Target, a bacterial probable chorismate pyruvate-lyase: MTNWHLATSTMAPWRPWLIHHGSLTRLLSSRFPDFNVRRLRQAFDLPYRDEVAPLGLGGHERALVREVLLRSGSVPLVYAHTVIPSACLRGPWRQLAGLGNQSLGATLFADPRVERFPLAFRRVSRRHPLYLAAAPYLTEPAAALWARRSQFALAGHRLMVTEVFLPSVIRP

Starting nanobody, numbered sequentially along the chain: QVQLVETGGGLVQPGGSLRLSCTASGFDFSKYVMTWYRQAPGKQRELVAVIFATGGYTNYTDSVRGRFTISRDNTKNMVYLQMNSLKPEDTAVYYCNVANRDSWGQGTQVTVSS

Predicted starting complex, target first:
Amino acid sequence: MTNWHLATSTMAPWRPWLIHHGSLTRLLSSRFPDFNVRRLRQAFDLPYRDEVAPLGLGGHERALVREVLLRSGSVPLVYAHTVIPSACLRGPWRQLAGLGNQSLGATLFADPRVERFPLAFRRVSRRHPLYLAAAPYLTEPAAALWARRSQFALAGHRLMVTEVFLPSVIRP
Amino acid sequence: QVQLVETGGGLVQPGGSLRLSCTASGFDFSKYVMTWYRQAPGKQRELVAVIFATGGYTNYTDSVRGRFTISRDNTKNMVYLQMNSLKPEDTAVYYCNVANRDSWGQGTQVTVSS
């Protein structure tokens, strides 16, 4: 599959992880020992091409890109890629510019004013920039990786969170 | 202790070539994905290339695809970056890294200038 889509039956064995409605951070911390978050990068950069239209960005518009690795001890579980448009940082999401090493997921699910949009899914092939970004953390070759994404809005300003699941999630 | 030593940088004219080398120690090199990053002045490090433990998978950031080639020699605990058709925007300190570690070497400077 080459586009973002709704959940399908062909997502097994990944499906229970992919369709989880609550905080992925809370789910992972309950299932894996020594859960931790490692910030990889936070910088203004161009979003990926498939992120531009959903966020209403112009073709040359930079956004704050935040990348983290969700881990069990030193074992990578999920690579997360967050795009925060500049308008969000000048407005209701302005505290996210100073978030540092804190969990974005904890912030997003703690505030009842935040609206979460439906999850979308895809397999990212080796040609997708999400694959390149996640590849350093693979322990084995993979032809493609499952990813999910959703948007969050506060006072009408949207950001996008994309999570790429690494094989260690389904291999105890 | 993980140690990573980068060599092979230098000053080169646009269109030129360089081959970077990285010697790795302190871990079982043959089991780990290796990467090259670069950092230009005033910018954050960016991923350049990745190579799997077996050498069967490589990938590149778009700006270097077709010009750079990552390779490895597991018998010598070395990873390489062949850089062809160099451009001024490739000017940076280049670092190798073992996946999922916070250990960094000193890097090797690549300067592409007329």
């Amino acid at each position: 599959m080459t586009n973002w889509h709704l959940a399908t039956s062909t997502m097994a064995p990944w499906r229970p992880w992919l369709i989880h409605h609550g905080s992925l951070t809370r789910l992972l911390s309950s299932r894996f020992p020594d859960f931790n978050v490692r910030r990889l990068r936070q910088a203004f950069d161009l979003p990926y091409r498939d992120e531009v239209a959903p966020l209403g960005l112009g073709g040359h518009e930079r956004a704050l890109v935040r990348e983290v690795l969700l881990r069990s001890g030193s074992v990578p579980l999920v690579y997360a890629h967050t795009v925060i448009p500049s308008a969000c940082l000048r407005g209701p999401w302005r505290q996210l510019a100073g978030l540092g090493n804190q969990s974005l997921g904890a912030t997003l699910f703690a505030d009842p004013r935040v609206e979460r949009f439906p999850l979308a899914f895809r397999r990212v092939s080796r040609r997708h920039p999400l694959y390149l970004a996640a590849a350093p953390y693979l322990t084995e070759p993979a032809a493609a990786l499952w990813a999910r994404r959703s948007q969050f809005a506060l006072a009408g300003h949207r950001l996008m969170v994309t999570e790429v699941f690494l094989p260690s999630v389904i291999r105890p | 202790q993980v140690q990573l030593v980068e060599t092979g940088g230098g000053l080169v004219q646009p269109g030129g070539s360089l081959r970077l080398s990285c010697t790795a120690s302190g871990f079982d090199f043959s089991k780990y994905v290796m990467t090259w990053y670069r950092q230009a002045p005033g910018k954050q490090r960016e991923l350049v290339a990745v190579i799997f433990a077996t050498g069967g998978y490589t990938n590149y950031t778009d700006s270097v695809r077709g010009r750079f080639t990552i390779s490895r020699d597991n018998t010598k605990n070395m990873v390489y970056l062949q850089m062809n058709s160099l451009k001024p925007e490739d000017t940076a300190v280049y670092y190798c890294n073992v996946a999922n570690r916070d250990s960094w070497g000193q890097g090797t400077q690549v300067t592409v200038s007329s």

All structures, and every verdict on whether a substitution helps, harms or leaves binding alone, come from computation rather than measurement.

## Trial 1

With Y57→L/R101→G, in the binder's CDR2 and CDR3, predicted binding is unchanged, so the starting design remains the incumbent. Leucine trades tyrosine's contacts with target R126 and Y131 for one with target P141. Position 101 only grazes target R38 either way, so neither original side chain looks essential.

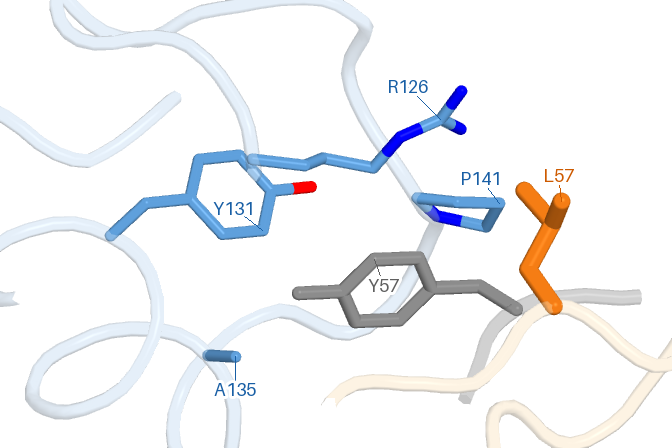
Y57→L near target R126, Y131 and P141, with the old side chain gray, the new one orange and target residues blue. Throughout, dashed lines are the polar contacts of just the one model drawn; the text goes by what most predictions agree on, which may be fewer bonds.

## Trial 2

Predicted affinity falls sharply with F52→K/D102→G, in CDR2 and CDR3. In the incumbent, F52 lies against target loop residues L138, E140 and P141, and D102 forms a salt bridge with target R38. The variant cannot be placed reliably, and either loss could be responsible.

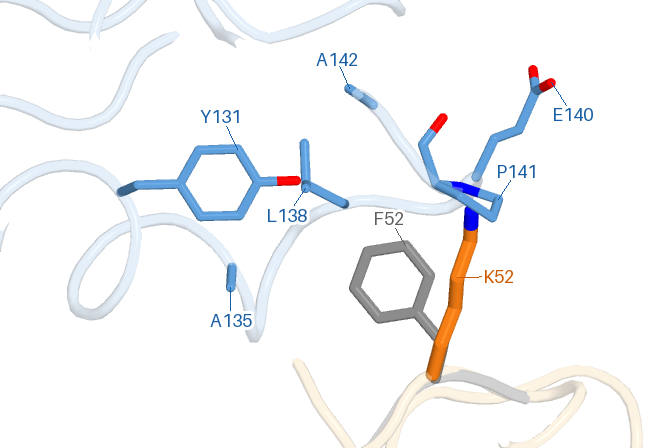
F52→K laid onto the earlier design's pose, beside target L138, E140 and P141.

## Trial 3

F52→L/N100→D is predicted to destabilize the complex greatly. Leucine keeps position 52 hydrophobic but lacks a flat ring. Aspartate cannot replace the hydrogen bond that CDR3's N100 donates to the backbone of target S74. The modelled pose is too uncertain to separate these effects.

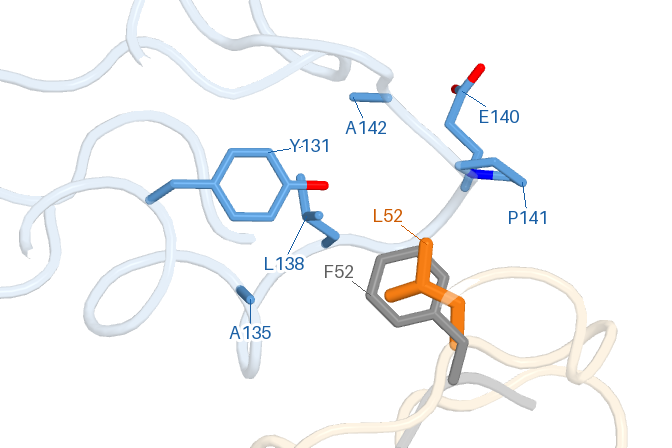
F52→L beside target L138, E140 and P141.

## Trial 4

Predicted affinity is lower with V33→I, in CDR1. Valine rests on P136 in the target's helix, whereas isoleucine meets target L138, and binder F52 shifts from target E140 toward Y131. The extra methyl group may crowd this spot.

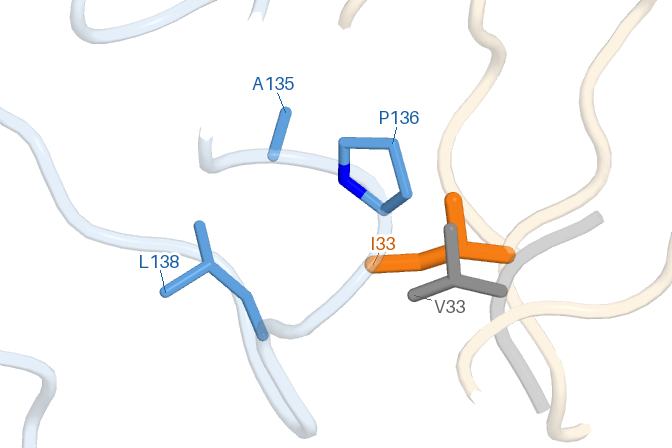
V33→I near target P136 and L138.

## Trial 5

For F52→H/R101→N, predicted binding is reduced. Histidine keeps target L138 and P141 and hydrogen-bonds to the backbone of target A135, but loses E140. Position 101 stays marginal, so the smaller, more polar ring is the likelier cause, though it is not tested alone.

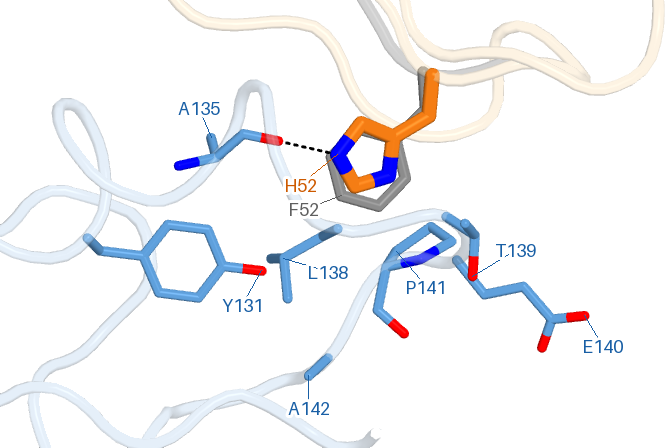
F52→H among target A135, L138, E140 and P141.

## Trial 6

Y57→R raises predicted affinity and gives a new incumbent. Arginine gives up tyrosine's packing with target R126 and Y131 and reaches target P141. It also brings a positive charge close to R126, normally a penalty, so the contacts do not explain the gain.

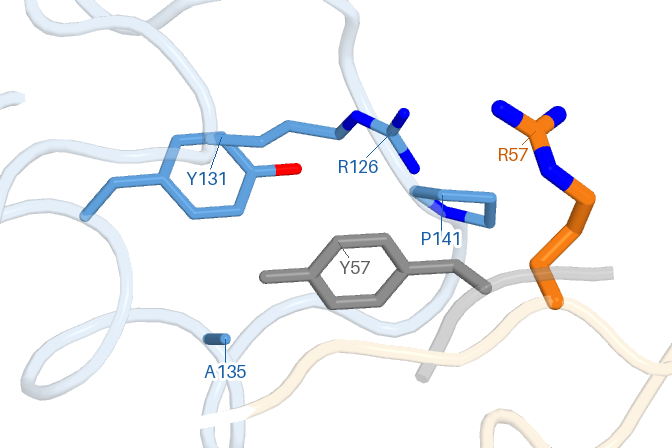
Y57→R near target R126, Y131 and P141.

## Trial 7

With V33→T, predicted affinity rises, and the substitution is carried forward. Threonine retains the contact with target P136 and adds a hydrogen bond to the backbone of target L138. Nearby, binder F52 and A53 engage target T139, although binder N100 loses its bond to S74. Threonine probably suits the site because it offers a hydroxyl within valine's compact shape.

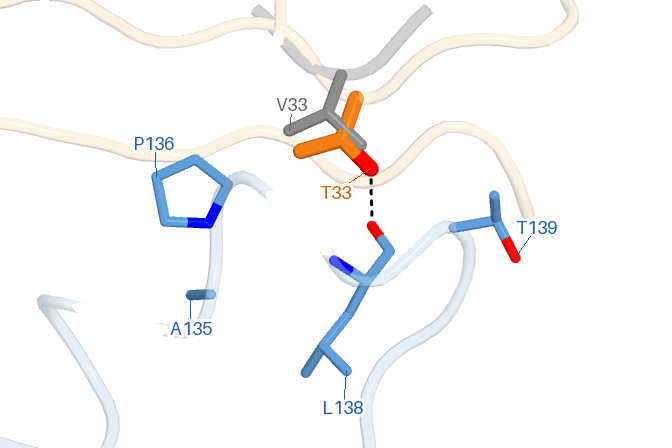
V33→T beside target P136, L138 and T139.

## Trial 8

Predicted affinity is far lower for T35→S/F52→M. In CDR1, serine all but loses threonine's contact with target P136. Methionine holds only L138 and P141 of the target's A135–P141 stretch that phenylalanine covers, and binder A53 lets go of target T139. Both substitutions thin the packing, so either may contribute.

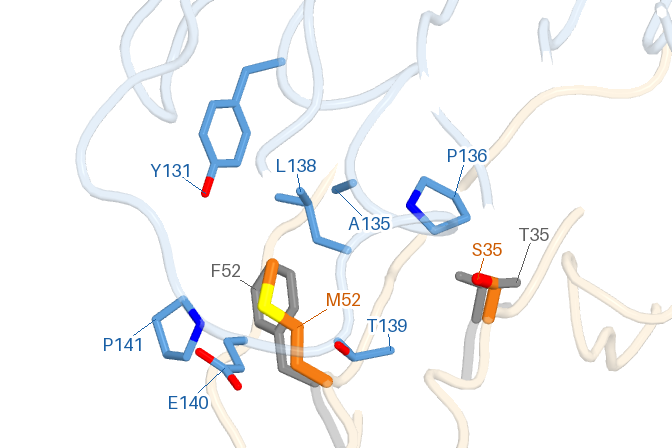
T35→S/F52→M near target P136, L138 and P141.

## Trial 9

F52→W/T54→S, both in CDR2, leaves predicted binding about the same, and the incumbent stays. Tryptophan covers the same target residues as phenylalanine and hydrogen-bonds to the backbone of A135 and L138. However, binder positions 53 and 54 lose their backbone bonds to target T139, so gains and losses may cancel.

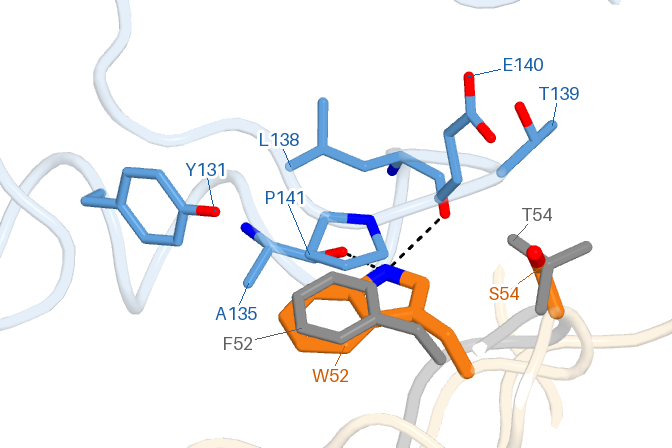
F52→W/T54→S along target A135 and L138 to P141.

## Trial 10

Predicted binding is unchanged by F52→Y, which is set aside. Tyrosine reproduces phenylalanine's contacts with target A135 and L138 to P141. Its hydroxyl finds no hydrogen-bond partner on the target, suggesting that the ring does the work.

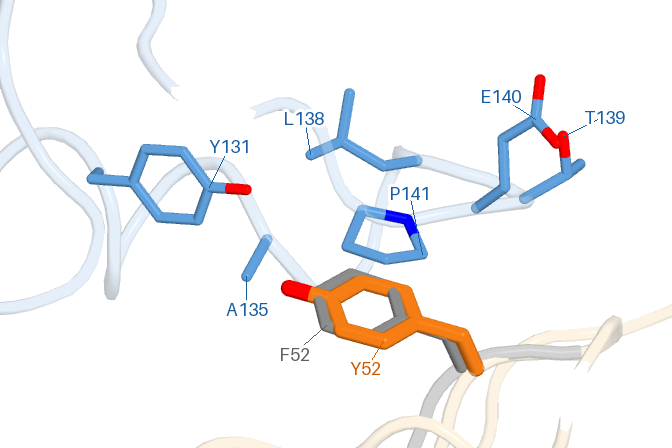
F52→Y along target A135 and L138 to P141.

## Trial 11

On its own, F52→M is predicted to destabilize the complex severely. No dependable binding mode emerges, and this substitution is evidently enough to account for a drop like that in trial 8. A flexible hydrophobic chain seems a poor replacement for a broad, rigid ring against the target's L138–P141 loop.

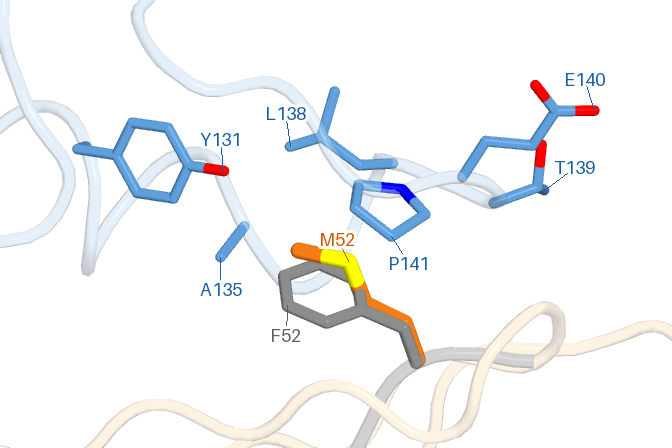
F52→M beside target A135 and L138 to P141.

## Trial 12

With F52→Y/R101→L, predicted binding is improved, and the pair enters the incumbent. Tyrosine again matches phenylalanine's contacts, while leucine makes no lasting contact with the target. Its CDR3 neighbors gain hydrogen bonds: A99 through its backbone to target R38, and N100 to the backbone of target Y137. Binder T35 and L47 lose touch with target P136.

Since F52→Y alone was neutral, the gain points to R101→L, alone or in combination. Removing a positive charge near R38 may let CDR3 settle, but the glycine and asparagine variants, each paired with another substitution, showed no benefit, so charge may not be the whole explanation.

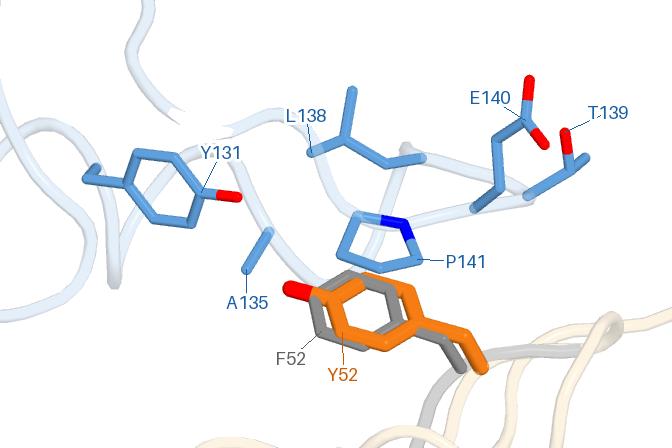
F52→Y with target Y131, A135 and L138 to P141.

## Trial 13

Predicted affinity falls steeply with A53→Y/A99→L, in CDR2 and CDR3. In the incumbent, A53 bonds backbone to backbone with target T139, and A99 sits against target P136 and Y137. Larger side chains could obstruct either close approach, but the variant has no trustworthy pose to show which.

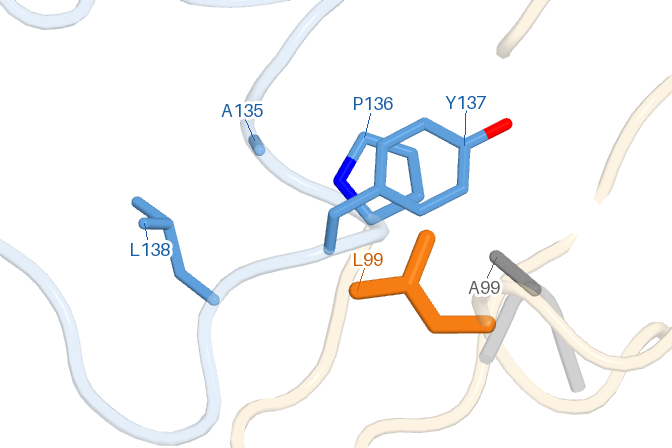
A99→L laid onto the earlier design's pose, near target P136 and Y137.

## Trial 14

R57→Y/D102→N makes no appreciable difference to predicted binding and is not kept. Tyrosine touches target P141 as arginine does. Asparagine replaces the salt bridge to target R38 with a hydrogen bond, so a neutral polar partner may be sufficient there.

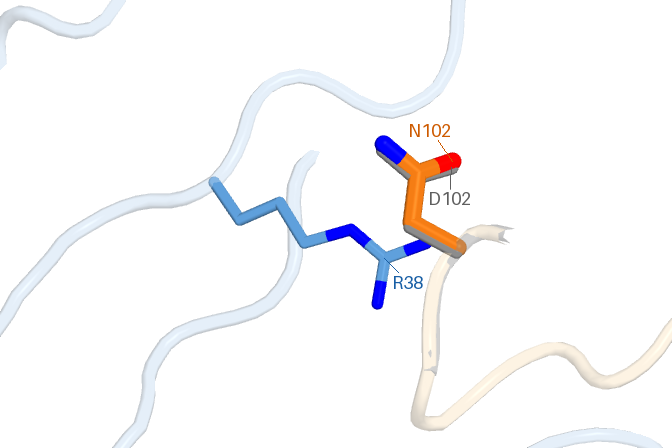
D102→N beside target R38.

## Trial 15

For A99→V, predicted affinity is much lower. Valine keeps alanine's backbone bond to target R38 and its contacts with target P136 and Y137, so the local contacts do not explain the drop. Elsewhere the binder shifts: T33, L47 and Y52 lose target P136, L132 and T139, respectively, while other contacts form. Together with the leucine variant, this suggests that extra bulk at position 99 disturbs the wider fit.

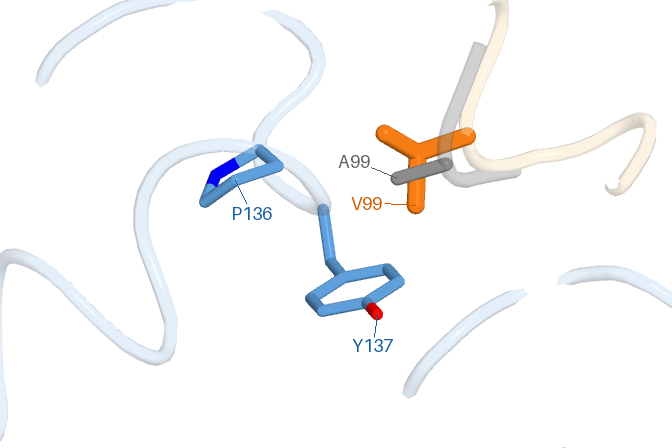
A99→V against target P136 and Y137.

## Trial 16

Predicted binding holds steady with T54→L/N59→D, both in CDR2, and the incumbent stands. Leucine preserves the backbone bond to target T139 and adds contact with target E140. Aspartate exchanges a hydrogen bond to the backbone of target R126 for a salt bridge with its side chain. Binder R57 also comes close to R126, and that repulsion may offset any benefit.

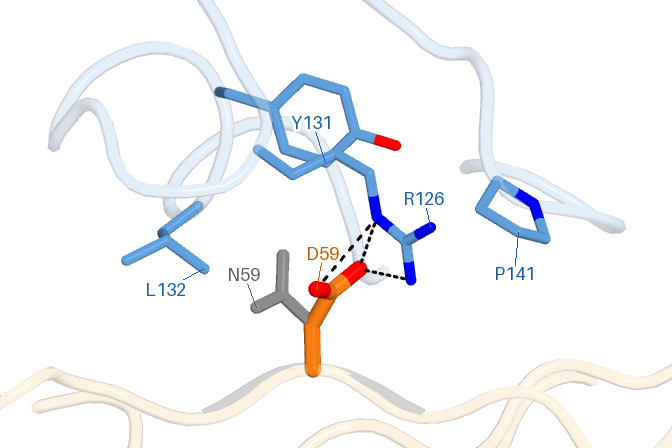
N59→D near target R126, Y131 and L132.

## Trial 17

R57→Q leaves predicted affinity level and is not adopted. Glutamine contacts target P141 just as arginine does, so positive charge appears unnecessary at this position.

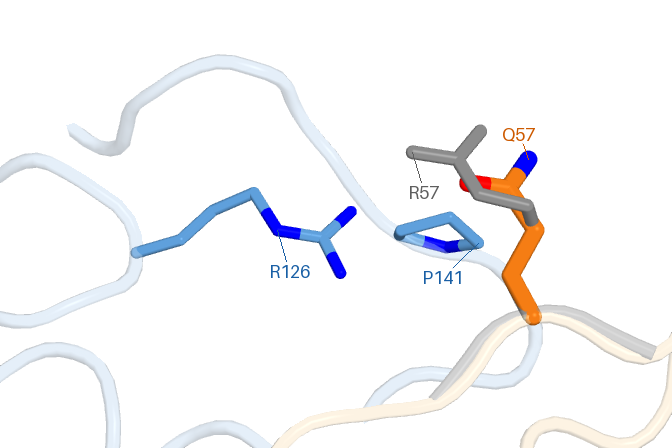
R57→Q near target R126 and P141.

## Trial 18

With N100→M, predicted binding is unchanged, and the incumbent is retained. Methionine gives up the hydrogen bond to the backbone of target Y137 but lies against both Y137 and target P76. Hydrophobic contact plausibly compensates for the lost bond.

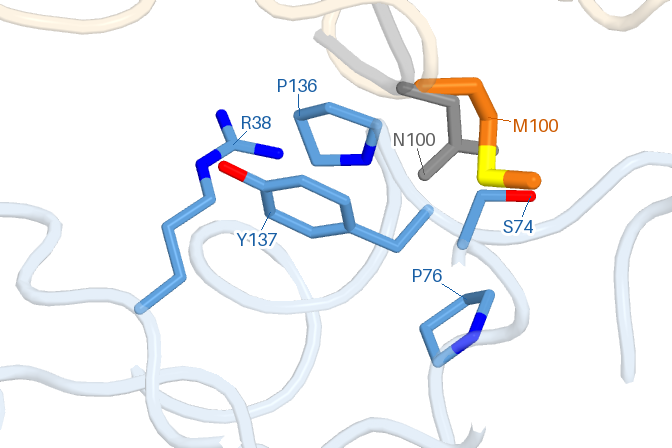
N100→M near target P76 and Y137.

## The final design

The best design carries V33→T/F52→Y/Y57→R/R101→L. Its predicted affinity is far higher than the starting nanobody's, and its interface is modelled with confidence.

Final sequence: QVQLVETGGGLVQPGGSLRLSCTASGFDFSKYTMTWYRQAPGKQRELVAVIYATGGRTNYTDSVRGRFTISRDNTKNMVYLQMNSLKPEDTAVYYCNVANLDSWGQGTQVTVSS

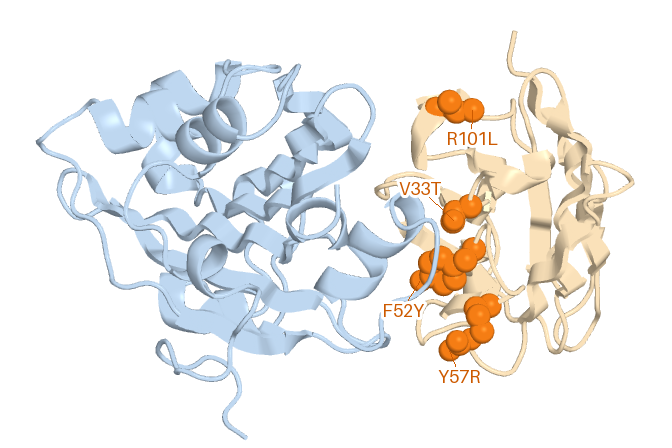
The final complex, with the target pale blue, the binder pale orange and side chains that differ from the start as orange spheres.

## What this target wants

The predictions favor a binder centered on the target's helix end at A135–Y137 and the following L138–P141 loop. Binder position 52 needs a large aromatic ring: phenylalanine, tyrosine and tryptophan all serve, while every variant with methionine, leucine, lysine or histidine has lower predicted affinity. Only methionine is tested alone among those.

Position 33 favors threonine, which both touches target P136 and bonds to the L138 backbone, over valine or the bulkier isoleucine. Position 99 favors alanine against target P136 and Y137, and larger side chains are best avoided there. Binder positions 53 and 54 meet target T139 through their backbones.

At the edges, the predictions allow more freedom. Target R38 accepts aspartate or asparagine at binder position 102, with leucine preferred to arginine at 101. Position 57 takes arginine or glutamine, position 100 takes asparagine or methionine, and position 59 can face target R126 with asparagine or aspartate.